# Side-chain swaps in a minibinder against a Kazachstania protein similar to the HSP90 cofactor Tah1

Target: MTTYEHEKVKGNSFFQEGNYIKAIECYNDCILIDPDEPVAYSNKAMSLIKLGENEKAIRVCNVALTKIDPDKQLHEAIGRKIKYRINVAKDAIDKAKQTLQVQTNGSFNNITIQEVDQLPGEFVGL

Starting binder: LLEILEAMLQILEAMMDELVRRFLREEEEDGGASPEERRRRRREYNRTLREMMMMTMMLEKMIDSERKKKKMQ

Predicted starting complex, target first:
Amino acid sequence: MTTYEHEKVKGNSFFQEGNYIKAIECYNDCILIDPDEPVAYSNKAMSLIKLGENEKAIRVCNVALTKIDPDKQLHEAIGRKIKYRINVAKDAIDKAKQTLQVQTNGSFNNITIQEVDQLPGEFVGL
Amino acid sequence: LLEILEAMLQILEAMMDELVRRFLREEEEDGGASPEERRRRRREYNRTLREMMMMTMMLEKMIDSERKKKKMQ
Repeated sequence: MTTYEHEKVKGNSFFQEGNYIKAIECYNDCILIDPDEPVAYSNKAMSLIKLGENEKAIRVCNVALTKIDPDKQLHEAIGRKIKYRINVAKDAIDKAKQTLQVQTNGSFNNITIQEVDQLPGEFVGL
Repeated sequence: LLEILEAMLQILEAMMDELVRRFLREEEEDGGASPEERRRRRREYNRTLREMMMMTMMLEKMIDSERKKKKMQ
């Protein structure tokens, strides 16, 4: 078993235990050993999503995308995983921003138009 | 000290993010570049990225060390 695979297996064990901070430390070691391998970046990104560090997760996913060789069939599956994880992180960020914007707008709208709740559901009903 | 290190990390992370996004954009938009030019750009990108990643990891360790010192005080 290579040193890279040893650290990856250790990181995966921490991830499954819910210890995302230690999982990231292991994936960082993987990256230092082989900075061109996309799997450790992708696993680090998922750990960051679990910690709520969604903006950092997107940055790590973007690095992982630069390591994908579009001519390699084996990279197709990991590329899809990375893009999915980017979408998960972006959606979480957008929901947080949308909630803040609606709450602010709802306060103004309640004063000027109606006083009752201006929930994000108003935009969903469109 | 801690605030300075955290600001430096934020700046470095923003610079890395711009480097990565620029690389992805150029790879998608530049279908006319020769294979040799693409390989050279990738090598330069990888070298710059590696240097920035190593600096990021160093800053993170320094920040963790400073946070431990504050907790012990």

All structures and changes in binding described here were predicted by computation, not measured.

## Round 1: P35E/R50F

Per the model, P35E/R50F probably boosted affinity, and the variant became the running best. Binder Arg50 had only grazed target Pro35, whereas Phe50 rested against both Pro35 and Leu32, nonpolar residues that plausibly suited a ring better than a charge. Binder position 35 made no steady contact before or after, although its contribution was not tested separately.

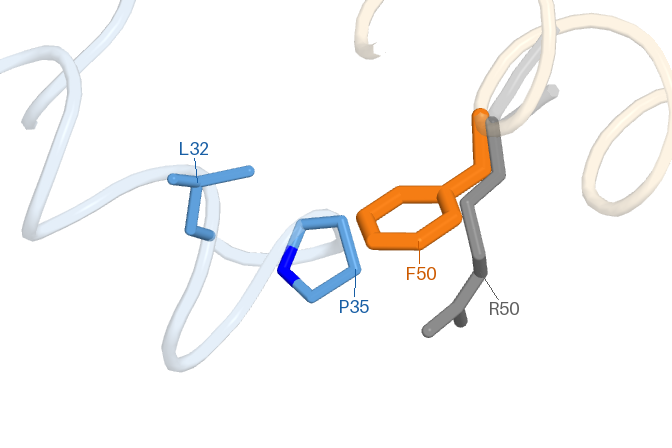
R50F beside target Leu32 and Pro35, with the old side chain gray, the new one orange and target residues blue. These views use one predicted model apiece and draw its polar contacts as dashes; a bond that most other predictions lack is treated as absent in the text.

## Round 2: F23H/Y45K

The binder was modified through F23H/Y45K, and its predicted affinity fell sharply. Binder Phe23 and Tyr45 had both lain against target Thr66, with Tyr45 also hydrogen-bonding to it. The variant could not be placed reliably, perhaps because the more polar replacements made a poorer cover for the threonine's methyl group.

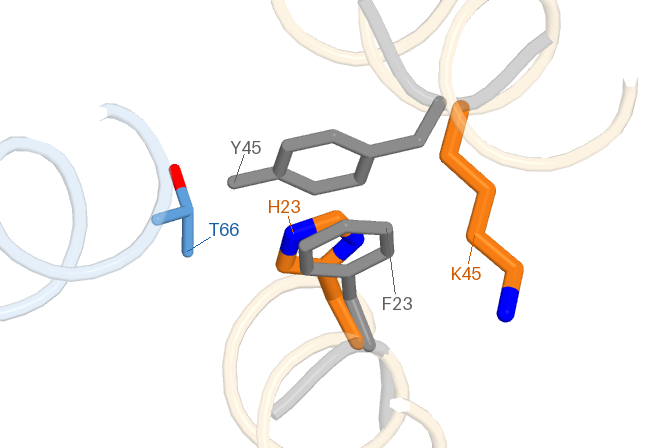
Y45K and F23H near target Thr66, with the variant laid onto the earlier pose.

## Round 3: Y45N/E60W

With Y45N/E60W in place, affinity was expected to decrease greatly. No dependable binding arrangement emerged. Binder Asn45 was probably too short and polar to replace the tyrosine against target Thr66, while Trp60 put a bulky ring where an acid had skimmed target Lys56. Either could have been responsible.

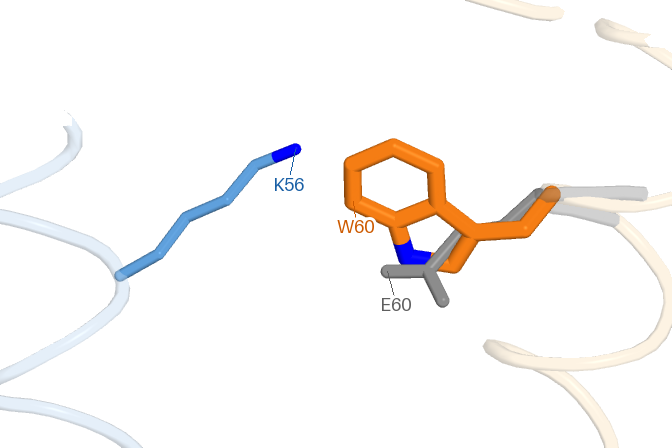
E60W near target Lys56, with the variant laid onto the earlier pose.

## Round 4: E13T/Y45L

With E13T/Y45L, the binder appeared to bind less tightly in the model. Binder Thr13 still touched target Arg59 but lacked the glutamate's salt bridge, and Leu45 still touched target Thr66 but lacked the tyrosine's hydrogen bond. Binder Glu35 also came near the like-charged target Asp71. Preserving nonpolar contact apparently did not make up for these changes.

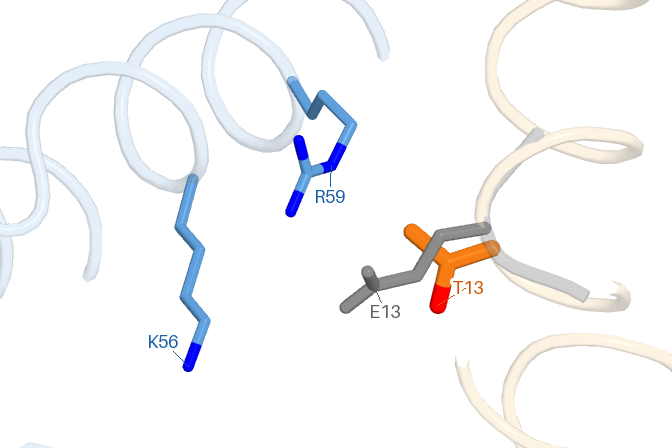
E13T beside target Lys56 and Arg59.

## Round 5: E13T/V20I

Following E13T/V20I, predicted binding was greatly reduced, and the binder's position became uncertain. The threonine again removed the charge that had paired with target Arg59. Binder Val20 had sat against target Asn62, where the larger isoleucine may have caused crowding.

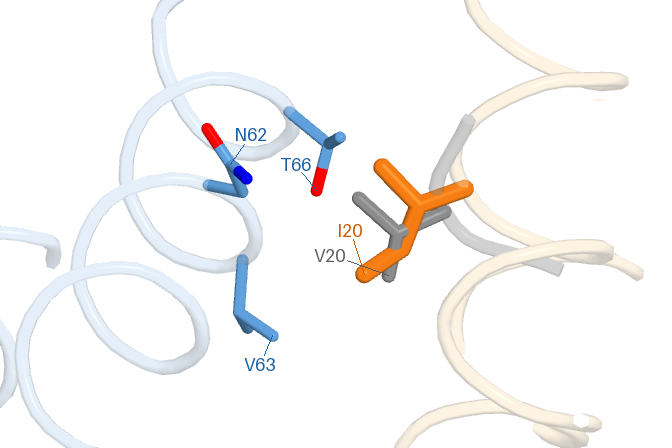
V20I near target Asn62, Val63 and Thr66.

## Round 6: T56I/K68E

When T56I/K68E was assessed, the binder outperformed the running best in predicted affinity and replaced it. Neither binder position touched the target steadily, before or after. Binder Met16 newly leaned on target Arg59, but the contacts did not reveal how either swap might have helped.

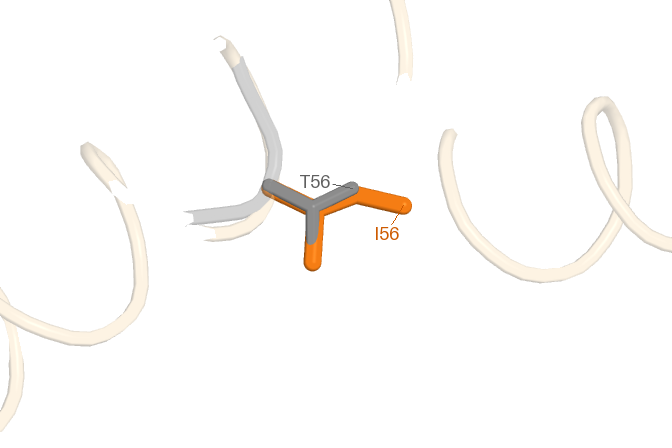
T56I, with no target residue close enough to be drawn.

## Round 7: M16F/E37K

Per the model, M16F/E37K probably lowered affinity by a wide margin. Binder Phe16 kept the methionine's contact with target Arg59 and added target Val63, while position 37 remained without a steady partner. Binder Leu24 and Tyr45, however, lost their hold on target Thr66. New links from binder Asn46 to Thr66 and binder Arg39 to target Asp71 apparently failed to compensate. The rigid ring may have disturbed the fit.

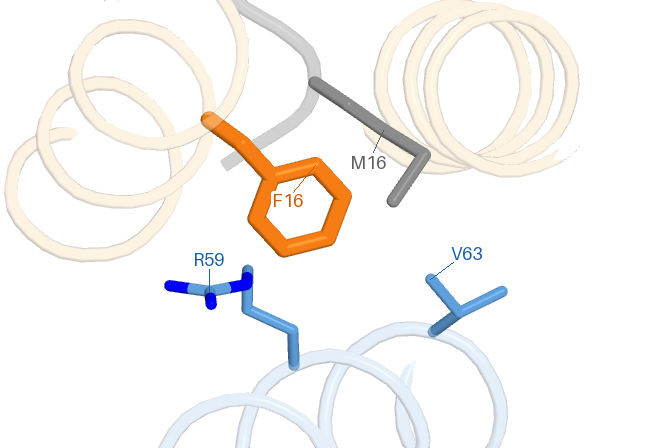
M16F beside target Arg59 and Val63.

## Round 8: F23V/L49N

After modification through F23V/L49N, the binder's computed affinity fell. The smaller binder Val23 scarcely reached target Thr66, and binder Asn49 traded the leucine's contact with target Val63 for a hydrogen bond to target Lys67. Binder Met16 and Asp17 also lost their contact and salt bridge, respectively, with target Arg59. An exposed hydrogen bond, which competes with water, was probably poor payment for these losses.

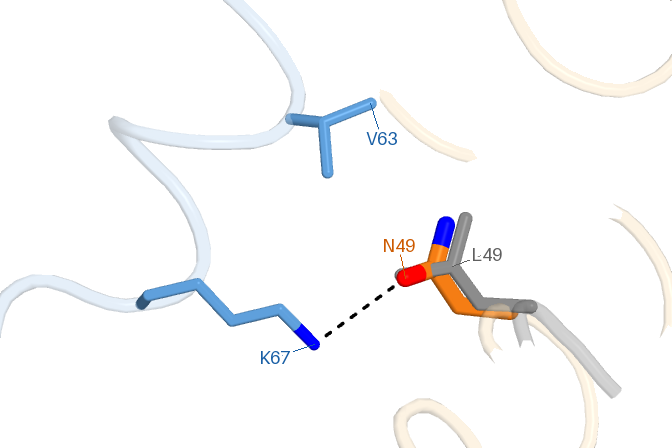
L49N beside target Val63 and Lys67.

## Round 9: L24V/E60K

Given L24V/E60K, affinity was predicted to drop steeply, and no trustworthy complex was obtained. Binder Leu24 had nestled against target Leu65 and Thr66, and valine shortened its reach. Binder Lys60 reversed the charge next to target Lys56, which may have introduced repulsion.

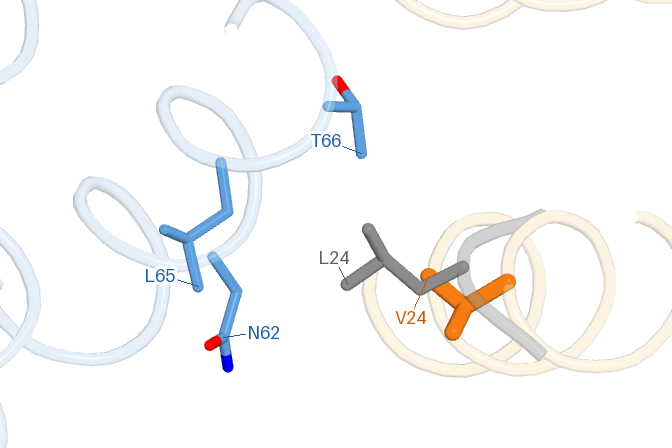
L24V near target Asn62, Leu65 and Thr66, with the variant laid onto the earlier pose.

## Round 10: L24S/N46A

With L24S/N46A, the binder appeared to bind more tightly in the model, and it became the running best. Binder Ser24 gave up the leucine's contacts, while Ala46 exchanged the asparagine's hydrogen bond to target Lys67 for contact with target Thr66. Binder Glu13 gained a salt bridge to target Lys56, and binder Leu49 and Met53 reached target Asn62 and Val63, respectively. Binder Phe23 left Thr66, and Tyr45 lost its hydrogen bond there.

The smaller side chains may have let the helices settle differently. Because Leu24 proved dispensable here, E60K became the likelier cause of the loss in round 9.

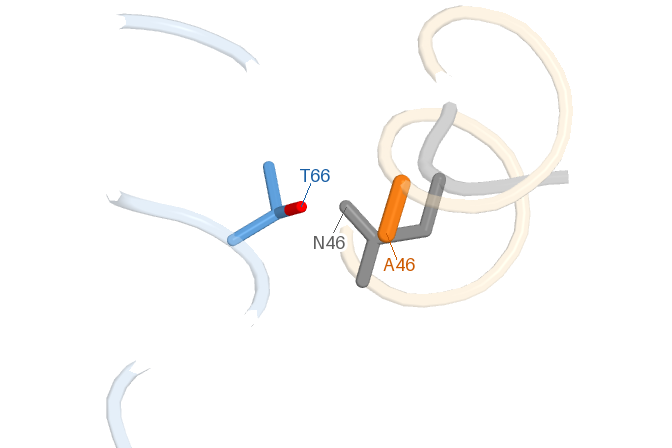
N46A beside target Thr66, with the old binder laid onto the new pose.

## Round 11: I4M/T48E

Following I4M/T48E, predicted binding was essentially unaltered, and the running best was kept. Neither binder position had a steady partner on the target with either side chain, consistent with the lack of effect.

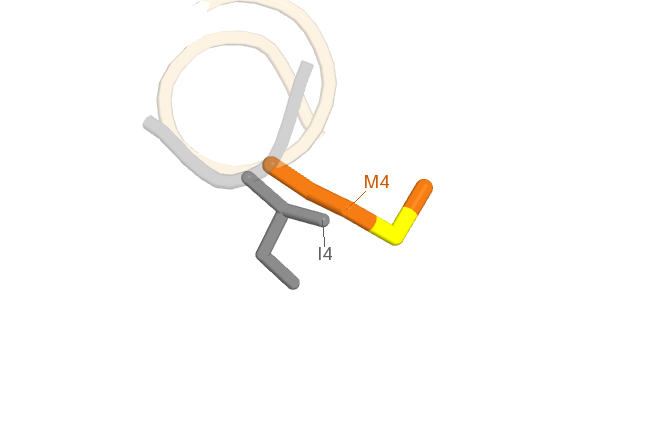
I4M, with no target residue close enough to be drawn.

## Round 12: D17P/F50Y

On assessment of D17P/F50Y, the binder fell far short of the running best in predicted affinity and could not be positioned with confidence. Binder Pro17 removed the aspartate's salt bridge to target Arg59 and, lacking a backbone NH, probably distorted the first helix. Binder Tyr50 added a hydroxyl to the ring that had met target Pro35, a milder change whose own effect remained unknown.

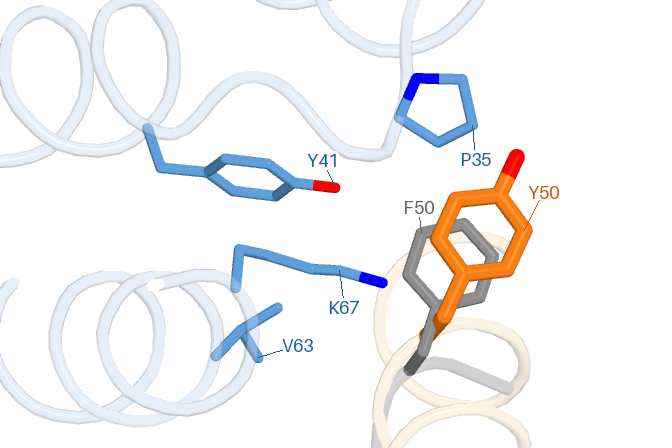
F50Y near target Pro35, Tyr41, Val63 and Lys67.

## Round 13: F23Y/M53F

Per the model, F23Y/M53F probably did not alter affinity, so the running best stayed. Binder position 23 had no steady contact in either form. Binder Phe53 kept the methionine's contacts with target Tyr41 and Val63 and added target Ile31 and Val60. The pose shifted, with binder Phe50 reaching target Lys67 and binder Met54 leaving target Leu32. This hydrophobic patch seemed to accept a ring, though without net benefit.

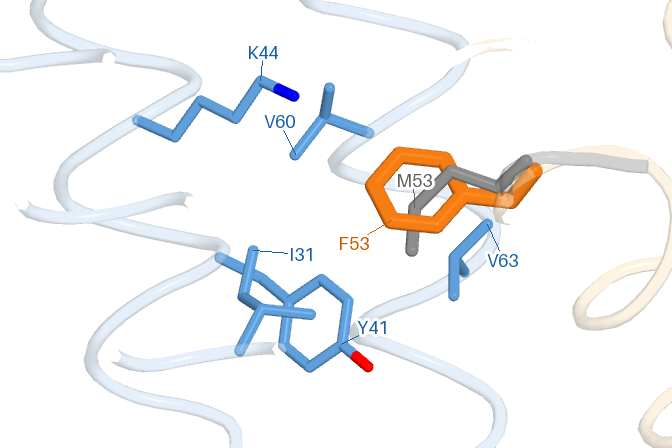
M53F among target Ile31, Tyr41, Lys44, Val60 and Val63.

## Round 14: F50M/M53R

The binder was altered through F50M/M53R, and its modelled affinity plunged, leaving no credible placement. Binder Met50 lacked the flat ring that had faced target Pro35. Binder Arg53 brought a charge to the site formed by target Tyr41 and Val63, near Lys44 and Arg59, where both burial and repulsion could have been costly.

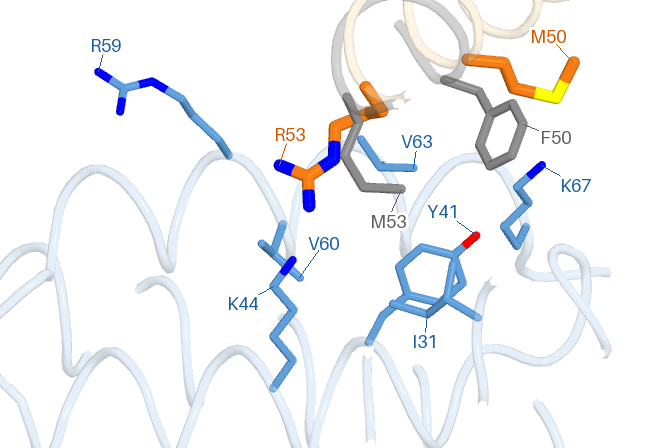
M53R and F50M near target Ile31, Tyr41, Lys44, Arg59, Val60, Val63 and Lys67, with the variant laid onto the earlier pose.

## Round 15: L9Q/M53V

In the case of L9Q/M53V, affinity was expected to decrease greatly, and the binding mode was unresolved. Binder Leu9 had only brushed target Lys56, although a polar replacement might have loosened the binder's own fold. Binder Val53 was hydrophobic but probably too short to span target Tyr41 and Val63 as methionine and phenylalanine had.

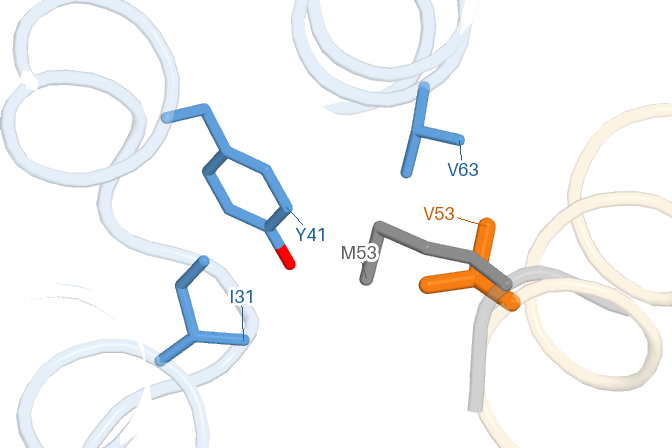
M53V near target Ile31, Tyr41 and Val63, with the variant laid onto the earlier pose.

## Round 16: E13D/A46E

With E13D/A46E, the binder appeared to bind far less tightly in the model, which found no convincing arrangement. Binder Asp13 kept the charge but perhaps not the reach that had let glutamate bridge target Lys56 and Arg59. Binder Glu46 placed a larger, charged group where alanine had fitted against target Thr66.

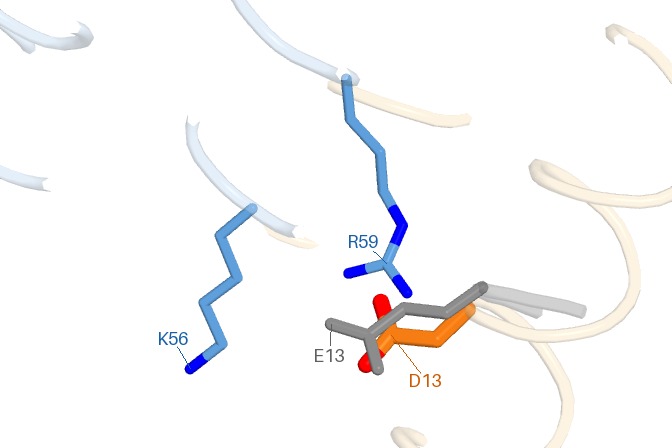
E13D near target Lys56 and Arg59.

## What the predictions favored

The best design came from round 10 and carried L24S/P35E/N46A/R50F/T56I/K68E. It had a confidently modelled interface and was predicted to bind far better than the start.

Final binder: LLEILEAMLQILEAMMDELVRRFSREEEEDGGASEEERRRRRREYARTLFEMMMMIMMLEKMIDSEREKKKMQ

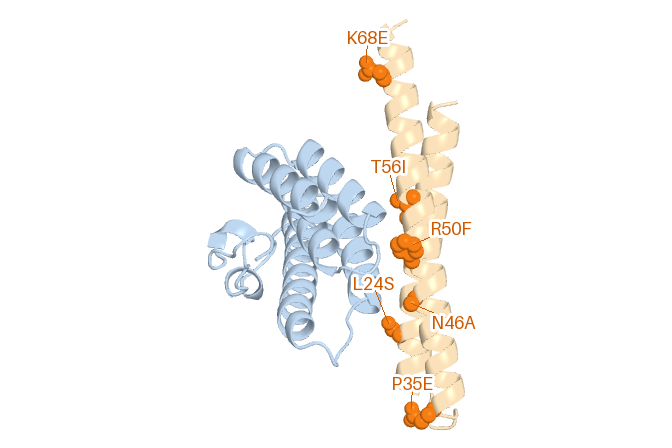
The final complex, with the target pale blue, the binder pale orange and side chains that differ from the start as orange spheres.

Because swaps came in pairs, preferences at single positions remained inferences. The predictions favored acids facing target Lys56 and Arg59, supplied by binder Glu13, Asp17 and Glu60, with the flexible Met16 alongside Arg59. They also favored nonpolar side chains on the binder's second helix: Leu49 at target Asn62 and Val63, methionine or phenylalanine at position 53 against target Tyr41 and Val63, and Phe50 at target Pro35. Binder Met54 and Met57 extended this surface to target Leu32 and Asn28. Target Thr66 was best met by binder Tyr45 and a small Ala46, with compact residues at binder positions 20 and 24 nearby.

The predictions argued against shortening or removing the binder's acids, reversing the charge at position 60, placing proline within the first helix, and putting polar or charged residues at positions 45, 46 or 49. Position 53 appeared to tolerate neither a charge nor a short side chain.